The target is elongation factor 1-beta from Thermoplasmata, possibly one domain of it: MAEIYSVYELFPDGDSADVATIAAAVAKAVPAGVEVKKTEVREHVFGLKKVYAEFLLNADDEMIGSKLEDALSGIEGVGSIECVSSTNV

The starting binder is a 117-residue nanobody: QVQLVESGGGLVQAGGSLRLSCAASGIIFKNYNMAWYRQDPGKQRALVARISTTGRTKYDDSVKGRFTISRDNAKNTVHLQMNSLKPEDTAVYYCNALNIREAEEYWGQGTQVTVSS

In silico complex, binder last:
């Protein structure tokens, strides 16, 4: 079984007050083959906030990374995402 | 060089309308959340309306139903349609551009809106 441990940051689309709602939506948004290991609301810069999330991906699906990114970008209130790290485990 | 240039302010009687415009240059406009803020003398700027990169809008409760924010990414402009104006809408209005991920924020110089009773 091939597994990837990925870390993402999700940035709100202009209202950091909704960041907790975005964080709560992550677990429901992930595709099959992705396990959510951690979600947190973190400080960004200048009082802005972001969602930090860690995932375990079943890399037997070679499209799993793009499926995850599509799902995260589709969460209501997310303006952008960034993959911070991605590691084979 | 980034510039945000507001226009469309002025003097209008209560019940009237104004359309504010903000022209942006020096940024990749589609990547910025755009907003209008107002400032009363001696106070901090307060959000009036915003429109996100994906088109989501938010309004201060005092302007809901009267003001409409819109953006035109092809022309690099954001607008505030101000209807049913009241004397309490009198303020300096500022255009704001914010890229949250990059933490880049820019302000215009402001345009005066004065609503007479």
């Amino acid at each position: 079984m091939a597994e990837i441990y990925s870390v993402y940051e999700l940035f709100p689309d202009g209202d950091s007050a909704d960041v907790a709602t975005i964080a709560a939506a992550v677990a429901k948004a992930v595709p099959a083959g992705v396990e959510v290991k951690k979600t947190e609301v973190r400080e960004h810069v200048f009082g802005l906030k972001k969602v930090y999330a860690e995932f375990l991906l079943n890399a037997d699906d070679e499209m799993i990374g793009s499926k995850l990114e599509d799902a995260l970008s589709g969460i209501e209130g997310v303006g952008s995402i960034e993959c911070v790290s991605s590691t084979n485990v | 060089q980034v510039q945000l240039v507001e226009s469309g302010g002025g003097l209008v009687q209560a019940g009237g309308s104004l359309r504010l415009s903000c022209a942006a240059s020096g940024i990749i406009f589609k990547n910025y959340n755009m907003a209008w803020y107002r400032q009363d003398p001696g106070k901090q700027r307060a959000l009036v309306a915003r429109i996100s990169t994906t088109g989501r809008t938010k309004y201060d409760d005092s302007v809901k139903g009267r003001f409409t924010i819109s953006r035109d990414n092809a022309k690099n402009t954001v607008h505030l349609q101000m209807n049913s104006l009241k004397p309490e809408d009198t303020a300096v209005y500022y255009c704001n551009a914010l890229n949250i991920r990059e933490a880049e924020e820019y302000w215009g110089q402001g345009t005066q809106v004065t609503v007479s009773s």

The site on the target comprises strand residues F11, P12, H44, V45, L48 and G79 to E82, loop residues D13, G14, D15, F46 and V78, and helical S73. At the outset, the binder's CDR2 faces the acidic loop around D13, while its CDR3 lies against the largely nonpolar surface around F11 and F46. Numbering is sequential along each chain, without an antibody scheme.

Every structure and outcome here is computed, and none is measured. Each step modifies the incumbent, the best design so far, and is judged against it.

Problem 1. How does the starting design fare with R50V and R56K in CDR2, plus I100V and R101Y in CDR3?

Solution. It ranks worse, with no reliable pose. In the incumbent, R50 forms a salt bridge with target D15, and R56 with target D13 and D18. I100 rests on target F11, P12 and G14, and R101 on F11. Valine cannot make a salt bridge at 50 and offers less surface at 100, so either loss could contribute.

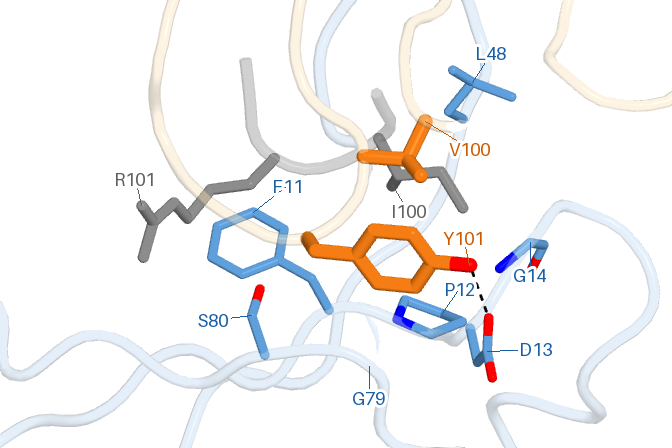
R101Y and I100V near target F11, P12 and L48, with old side chains gray, new ones orange and target residues blue. Dashes in these pictures mark polar contacts in a single prediction; the text counts only contacts that most of the models share.

Problem 2. What follows from R50W in CDR2 with A103T in CDR3?

Solution. Predicted binding is weaker, and the binder's placement is uncertain. Tryptophan puts a bulky neutral ring where arginine pairs with target D15. Threonine adds a polar branch where alanine nestles against target V45 and F46. The lost charge pair is a plausible cause, though it is not isolated.

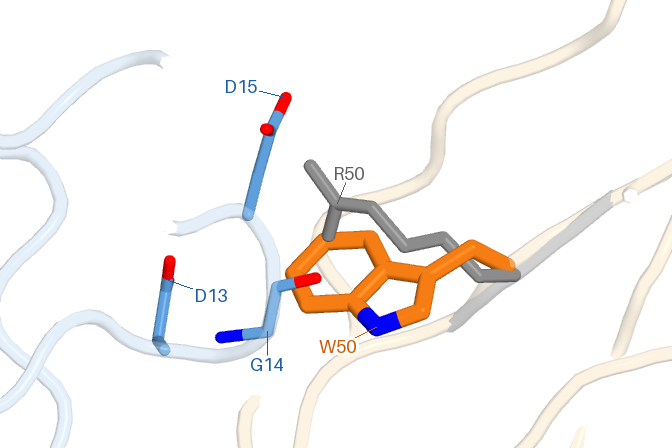
R50W, laid onto the earlier design's pose, beside target D13, G14 and D15.

Problem 3. Does the binder gain from R50H, S52I and T54L in CDR2, together with R101G?

Solution. The calculation disfavors the set and settles on no pose. S52 and T54 both hydrogen-bond to target D13, which nonpolar side chains cannot do. Histidine is shorter than R50 and usually neutral, and glycine removes the side chain lying on target F11. The acidic loop is probably left short of partners.

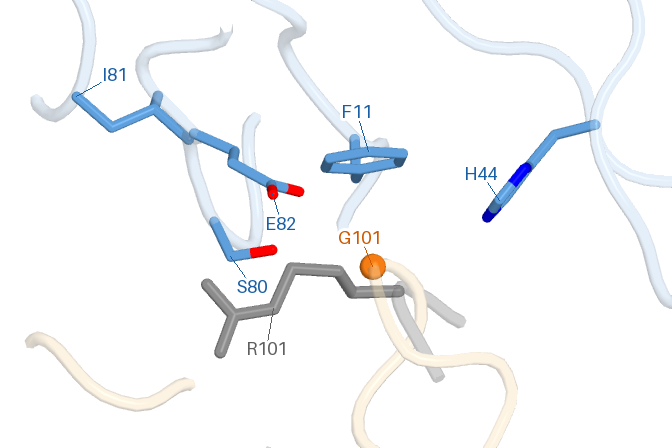
R101G with target F11, H44, S80 and E82.

Problem 4. What is the effect of I100K and R101F, both in CDR3?

Solution. The pair is predicted to be deleterious. No dependable model emerges, but the old contacts suggest a reason: lysine brings a charge to the spot where I100 packs against target F11 and P12. The effect of phenylalanine at 101 cannot be separated from this.

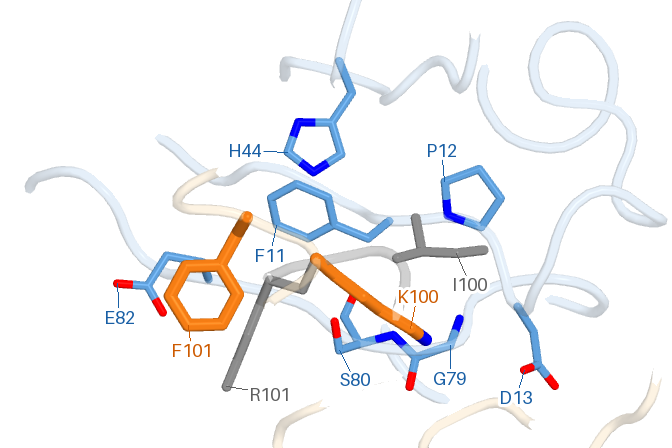
I100K and R101F near target F11, P12, H44 and E82.

Problem 5. How do R101K and A103R, also in CDR3, compare with the incumbent?

Solution. They rank worse and leave the pose unresolved. Lysine keeps the charge at 101 but lacks the flat guanidinium group of the arginine, which lies against target F11. At 103, a long cation may fit poorly where alanine meets target V45 and F46.

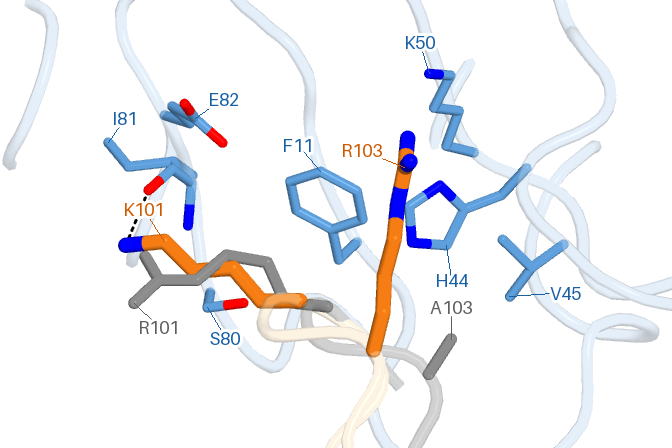
R101K and A103R with target F11, H44 and V45.

Problem 6. What happens with S52H and R56Y in CDR2, alongside R101I and A103V in CDR3?

Solution. The calculation disfavors this variant, whose position on the target is unclear. A ring replaces the small hydroxyl bonded to target D13, and tyrosine gives up the R56 salt bridges. The branched CDR3 side chains might suit target F11 and V45, but any benefit fails to show.

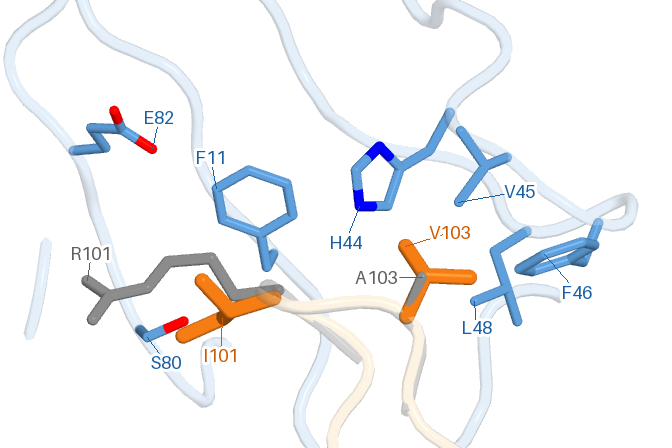
R101I and A103V, laid onto the earlier design's pose, near target F11, V45 and F46.

Problem 7. Where do the neighboring CDR2 substitutions T53E and T54K leave the design?

Solution. It ranks better and becomes the incumbent. T54 hydrogen-bonded only to target D13. K54 bonds to D13 through its backbone, packs against D13 and G79, and reaches the target backbone at S73 and V78. A long side chain ending in an amine suits such carbonyl oxygens.

E53 only grazes target D13, G79 and S80, where T53 had no stable contact, so lysine is the likelier contributor. The gain comes even though R56 loses its salt bridge to target D18.

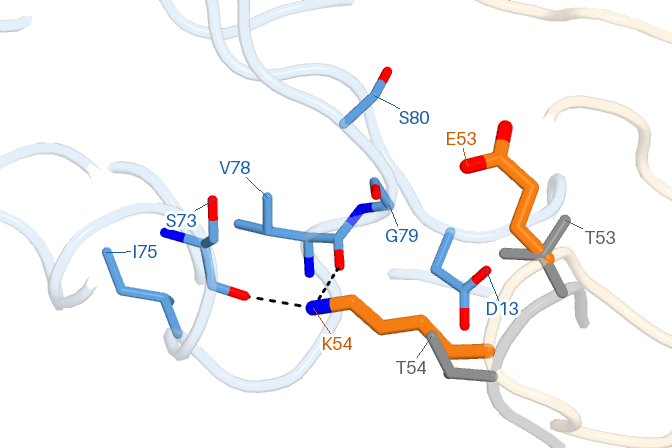
T54K and T53E among target D13, S73, V78 and G79.

Problem 8. How does the new incumbent respond to R56L in CDR2 and A103Y in CDR3?

Solution. Predicted binding is much weaker, with no trustworthy pose. R56 now merely brushes target D13 and G77, so its contacts hardly explain the drop. Its positive charge may still help near an acidic surface, or tyrosine may crowd target V45 and F46.

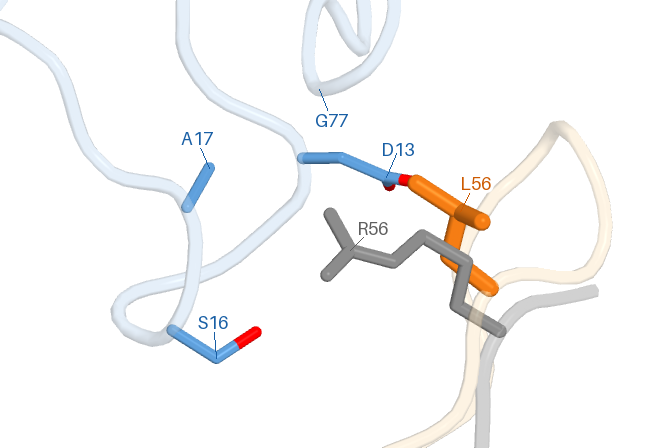
R56L near target D13, S16, A17 and G77.

Problem 9. What comes of S52G, E53S and K58Y in CDR2, with E105G in CDR3?

Solution. The combination is predicted to be deleterious and cannot be placed reliably. E53, K58 and E105 have only glancing contacts, whereas S52 hydrogen-bonds to target D13. Removing that hydroxyl is the most evident loss, and the glycines may also loosen the loops.

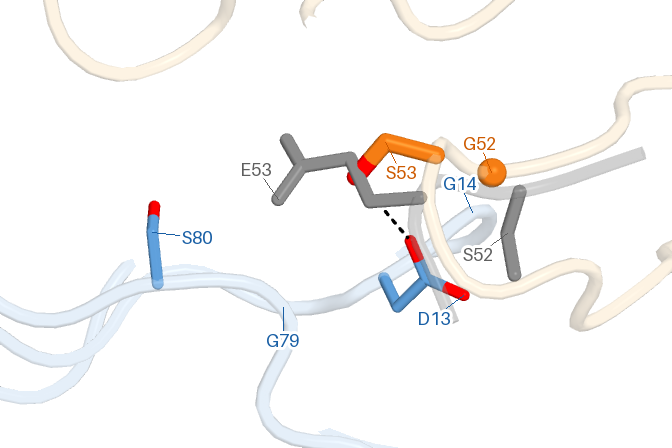
E53S and S52G beside target D13, G14, G79 and S80.

Problem 10. How does CDR3 fare with L98M, N99S, I100L and A103E?

Solution. The calculation favors this design, and all four substitutions are carried forward. Like isoleucine, L100 packs on target F11, P12 and L48 and makes a backbone hydrogen bond to H44, but it trades contact with G14 for packing on H44. Moving the branch farther from the backbone may improve the fit.

E103 lies against target H44 and V45, where alanine met V45 and F46. M98 keeps the contact with target F46, which S99 now skims. Binder N33 loses a hydrogen bond to the target's G14 backbone. No single substitution can claim the gain.

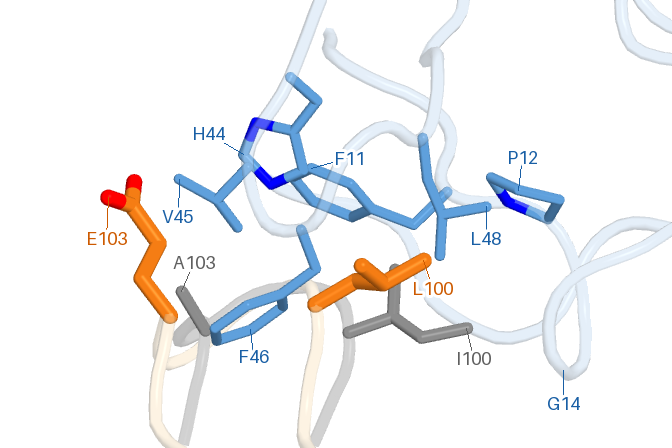
I100L and A103E against target F11, P12, H44, V45, F46 and L48.

Problem 11. What do S52N in CDR2 and L100M in CDR3 do?

Solution. The variant ranks far worse and has no credible pose. Asparagine can donate a hydrogen bond, but may not match the geometry of serine at target D13. Methionine stays hydrophobic, but lacks leucine's fork between target F11, P12, H44 and L48. Shape probably matters at one or both positions.

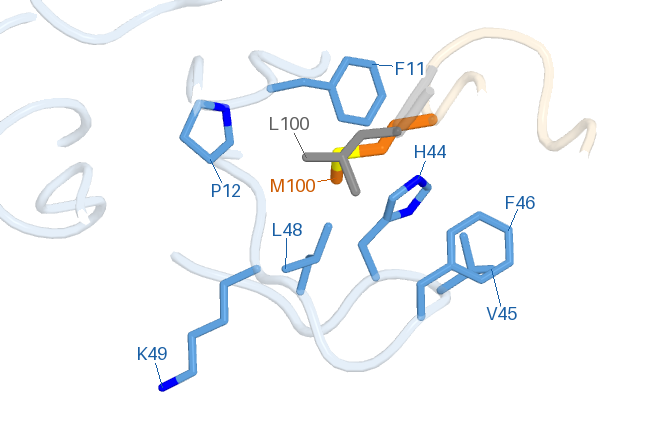
L100M among target F11, P12, H44 and L48.

Problem 12. What is the outcome of E53Y in CDR2 with M98V, S99L and E104L in CDR3?

Solution. The calculation strongly disfavors it, and the pose is undetermined. M98 packs on target F46, which a shorter valine may not reach. The other replaced residues scarcely meet the target, so their contacts explain little.

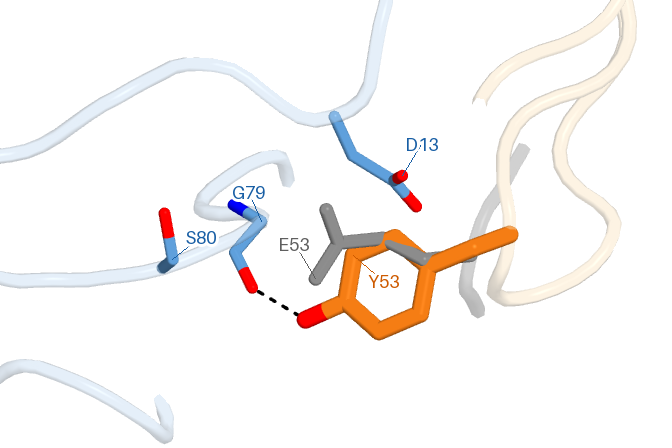
E53Y near target D13, G79 and S80.

Problem 13. How do N31D and N33S in CDR1 affect the ranking?

Solution. The design ranks far better and takes over as incumbent. Direct contacts do not explain this: position 31 has no lasting target contact before or after, and S33 only grazes target G14, where N33 grazed D13 and G14.

The differences appear elsewhere. E53 gains a backbone hydrogen bond to target D13 and a hydrogen bond to the G14 backbone. M98 adds packing on target L48, while K54 leaves G79. The smaller serine may let neighboring loops settle closer, although D31 could also contribute.

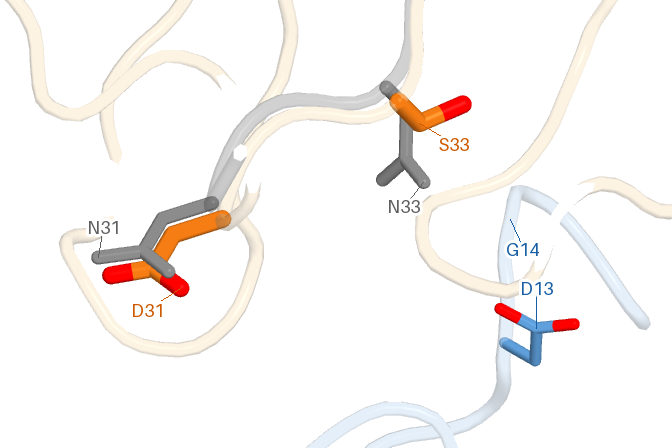
N33S and N31D with target D13 and G14.

Problem 14. What results from K54L in CDR2 and L100I in CDR3?

Solution. Predicted binding is far weaker, without a reliable pose. Leucine at 54 has no amine for the target backbone at S73 and V78. L100 now contacts target F11, P12, H44, F46 and L48, and isoleucine may fill that space less well. Since earlier incumbents accommodate isoleucine, losing the lysine is the stronger suspect.

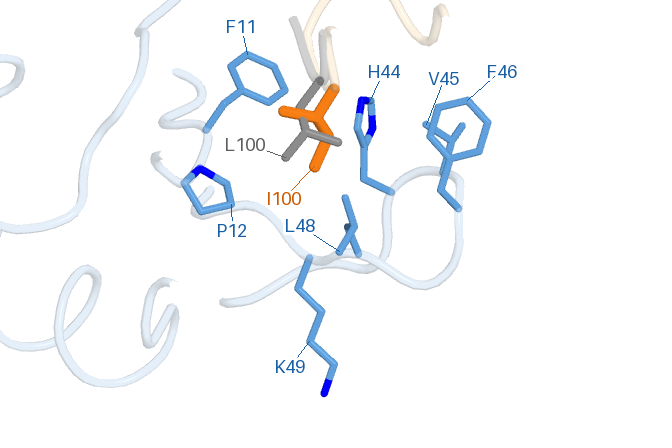
L100I with target F11, P12, H44, F46 and L48.

Problem 15. How do the CDR3 substitutions L100W and E105Y perform?

Solution. They are predicted to be strongly deleterious, and no convincing complex forms in the model. Tryptophan may be too large for the space leucine occupies between target F11 and L48. Tyrosine also alters the contact that E105 makes with target F46.

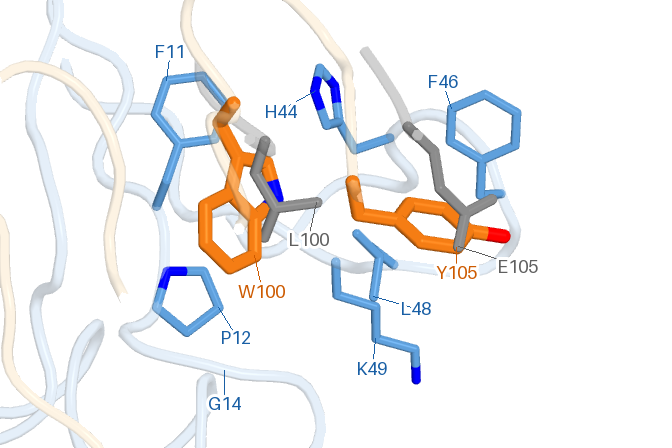
L100W and E105Y near target F11, P12, F46 and L48.

Problem 16. What changes with M98S and E103I in CDR3?

Solution. The design ranks far worse, though its contacts can still be read. M98 packs on target F46 and L48, while S98 just brushes F46. I103 keeps the packing on target H44 and V45, pointing to lost hydrophobic contact at 98 as the likelier cause. Elsewhere, E53 loses its bond to the target's G14 backbone, and K54 regains G79.

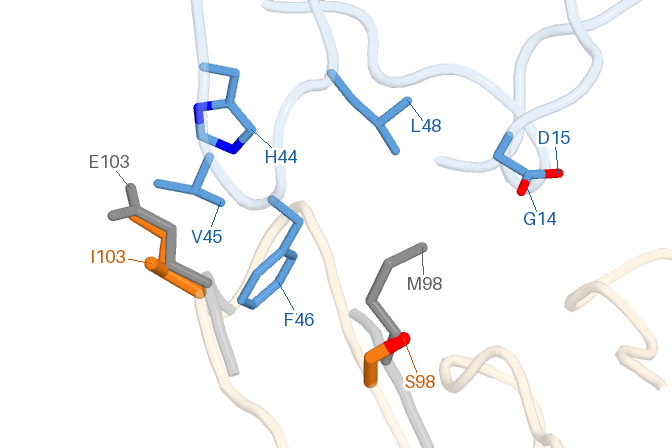
E103I and M98S beside target H44, V45, F46 and L48.

Problem 17. How does the incumbent take S52R in CDR2 with L100E in CDR3?

Solution. Predicted binding is much weaker, and the placement is doubtful. Arginine complements target D13 in charge, but may be too long to replace the closely packed serine. Glutamate puts a carboxylate among target F11, F46 and L48, where shedding water would be costly.

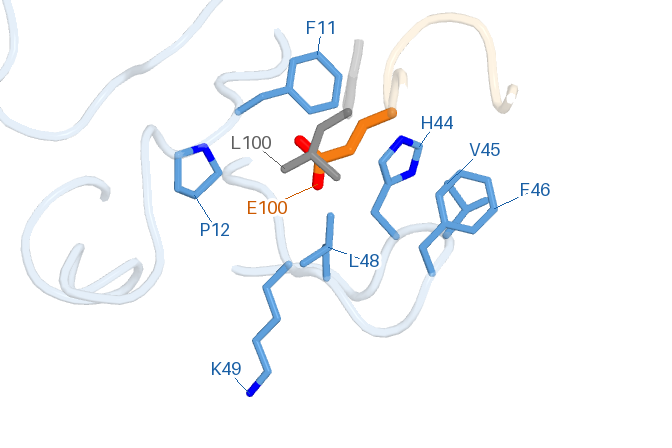
L100E among target F11, P12, F46 and L48.

Problem 18. What is the effect of K58L in CDR2 with L100F, R101I and E103Y in CDR3?

Solution. The set is strongly disfavored and yields no dependable pose. Leucine removes the salt bridge K58 now makes with target D15. Isoleucine shortens a side chain spanning target F11, S80 and E82, and the rings at 100 and 103 may crowd target H44. Any of these could contribute.

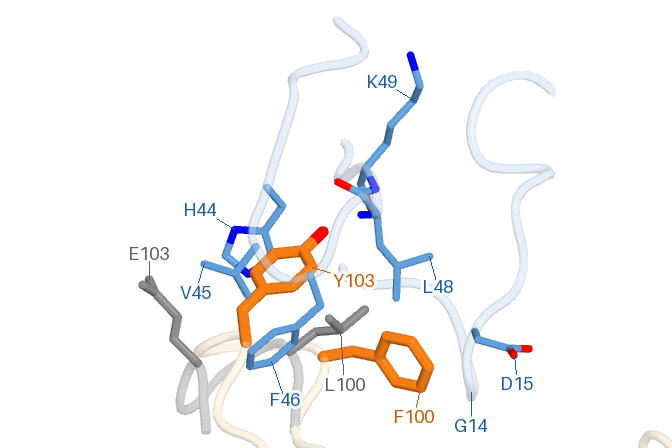
L100F and E103Y, laid onto the earlier design's pose, near target H44, V45, F46 and L48.

The best design is that of step 13, which carries N31D, N33S, T53E, T54K, L98M, N99S, I100L and A103E. It ranks far better than the start, and its interface is predicted with confidence: QVQLVESGGGLVQAGGSLRLSCAASGIIFKDYSMAWYRQDPGKQRALVARISEKGRTKYDDSVKGRFTISRDNAKNTVHLQMNSLKPEDTAVYYCNAMSLREEEEYWGQGTQVTVSS

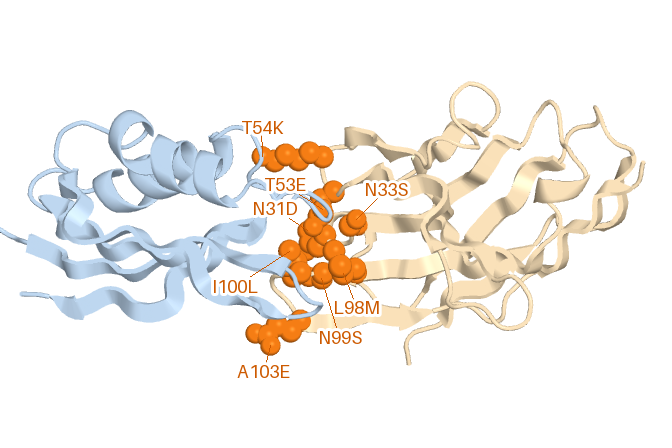
The final complex, with the target pale blue, the binder pale orange and side chains that differ from the start as orange spheres.

Against the target's acidic loop, the predictions favor positive charges and hydrogen-bond donors in CDR2. R50 and K58 pair with target D15, a small hydroxyl at 52 bonds to D13, and a long lysine at 54 reaches the backbone of S73 and V78. E53 hydrogen-bonds to target D13 and G14, though its charge sits close to the like charge of D13. In CDR1, D31 with S33 is favored, apparently indirectly.

In CDR3, the predictions favor medium-sized hydrophobic side chains: leucine at 100 among target F11, P12, H44, F46 and L48, and methionine at 98 on F46 and L48. Long charged residues border them, with R101 on target F11, S80 and E82, E103 on H44 and V45, and E105 on F46.

The calculation disfavors variants that replace R50 or S52, put leucine at 54, shorten 98, or bring a charge or an aromatic ring to 100. Because every step combines substitutions, these preferences for individual positions remain inferences.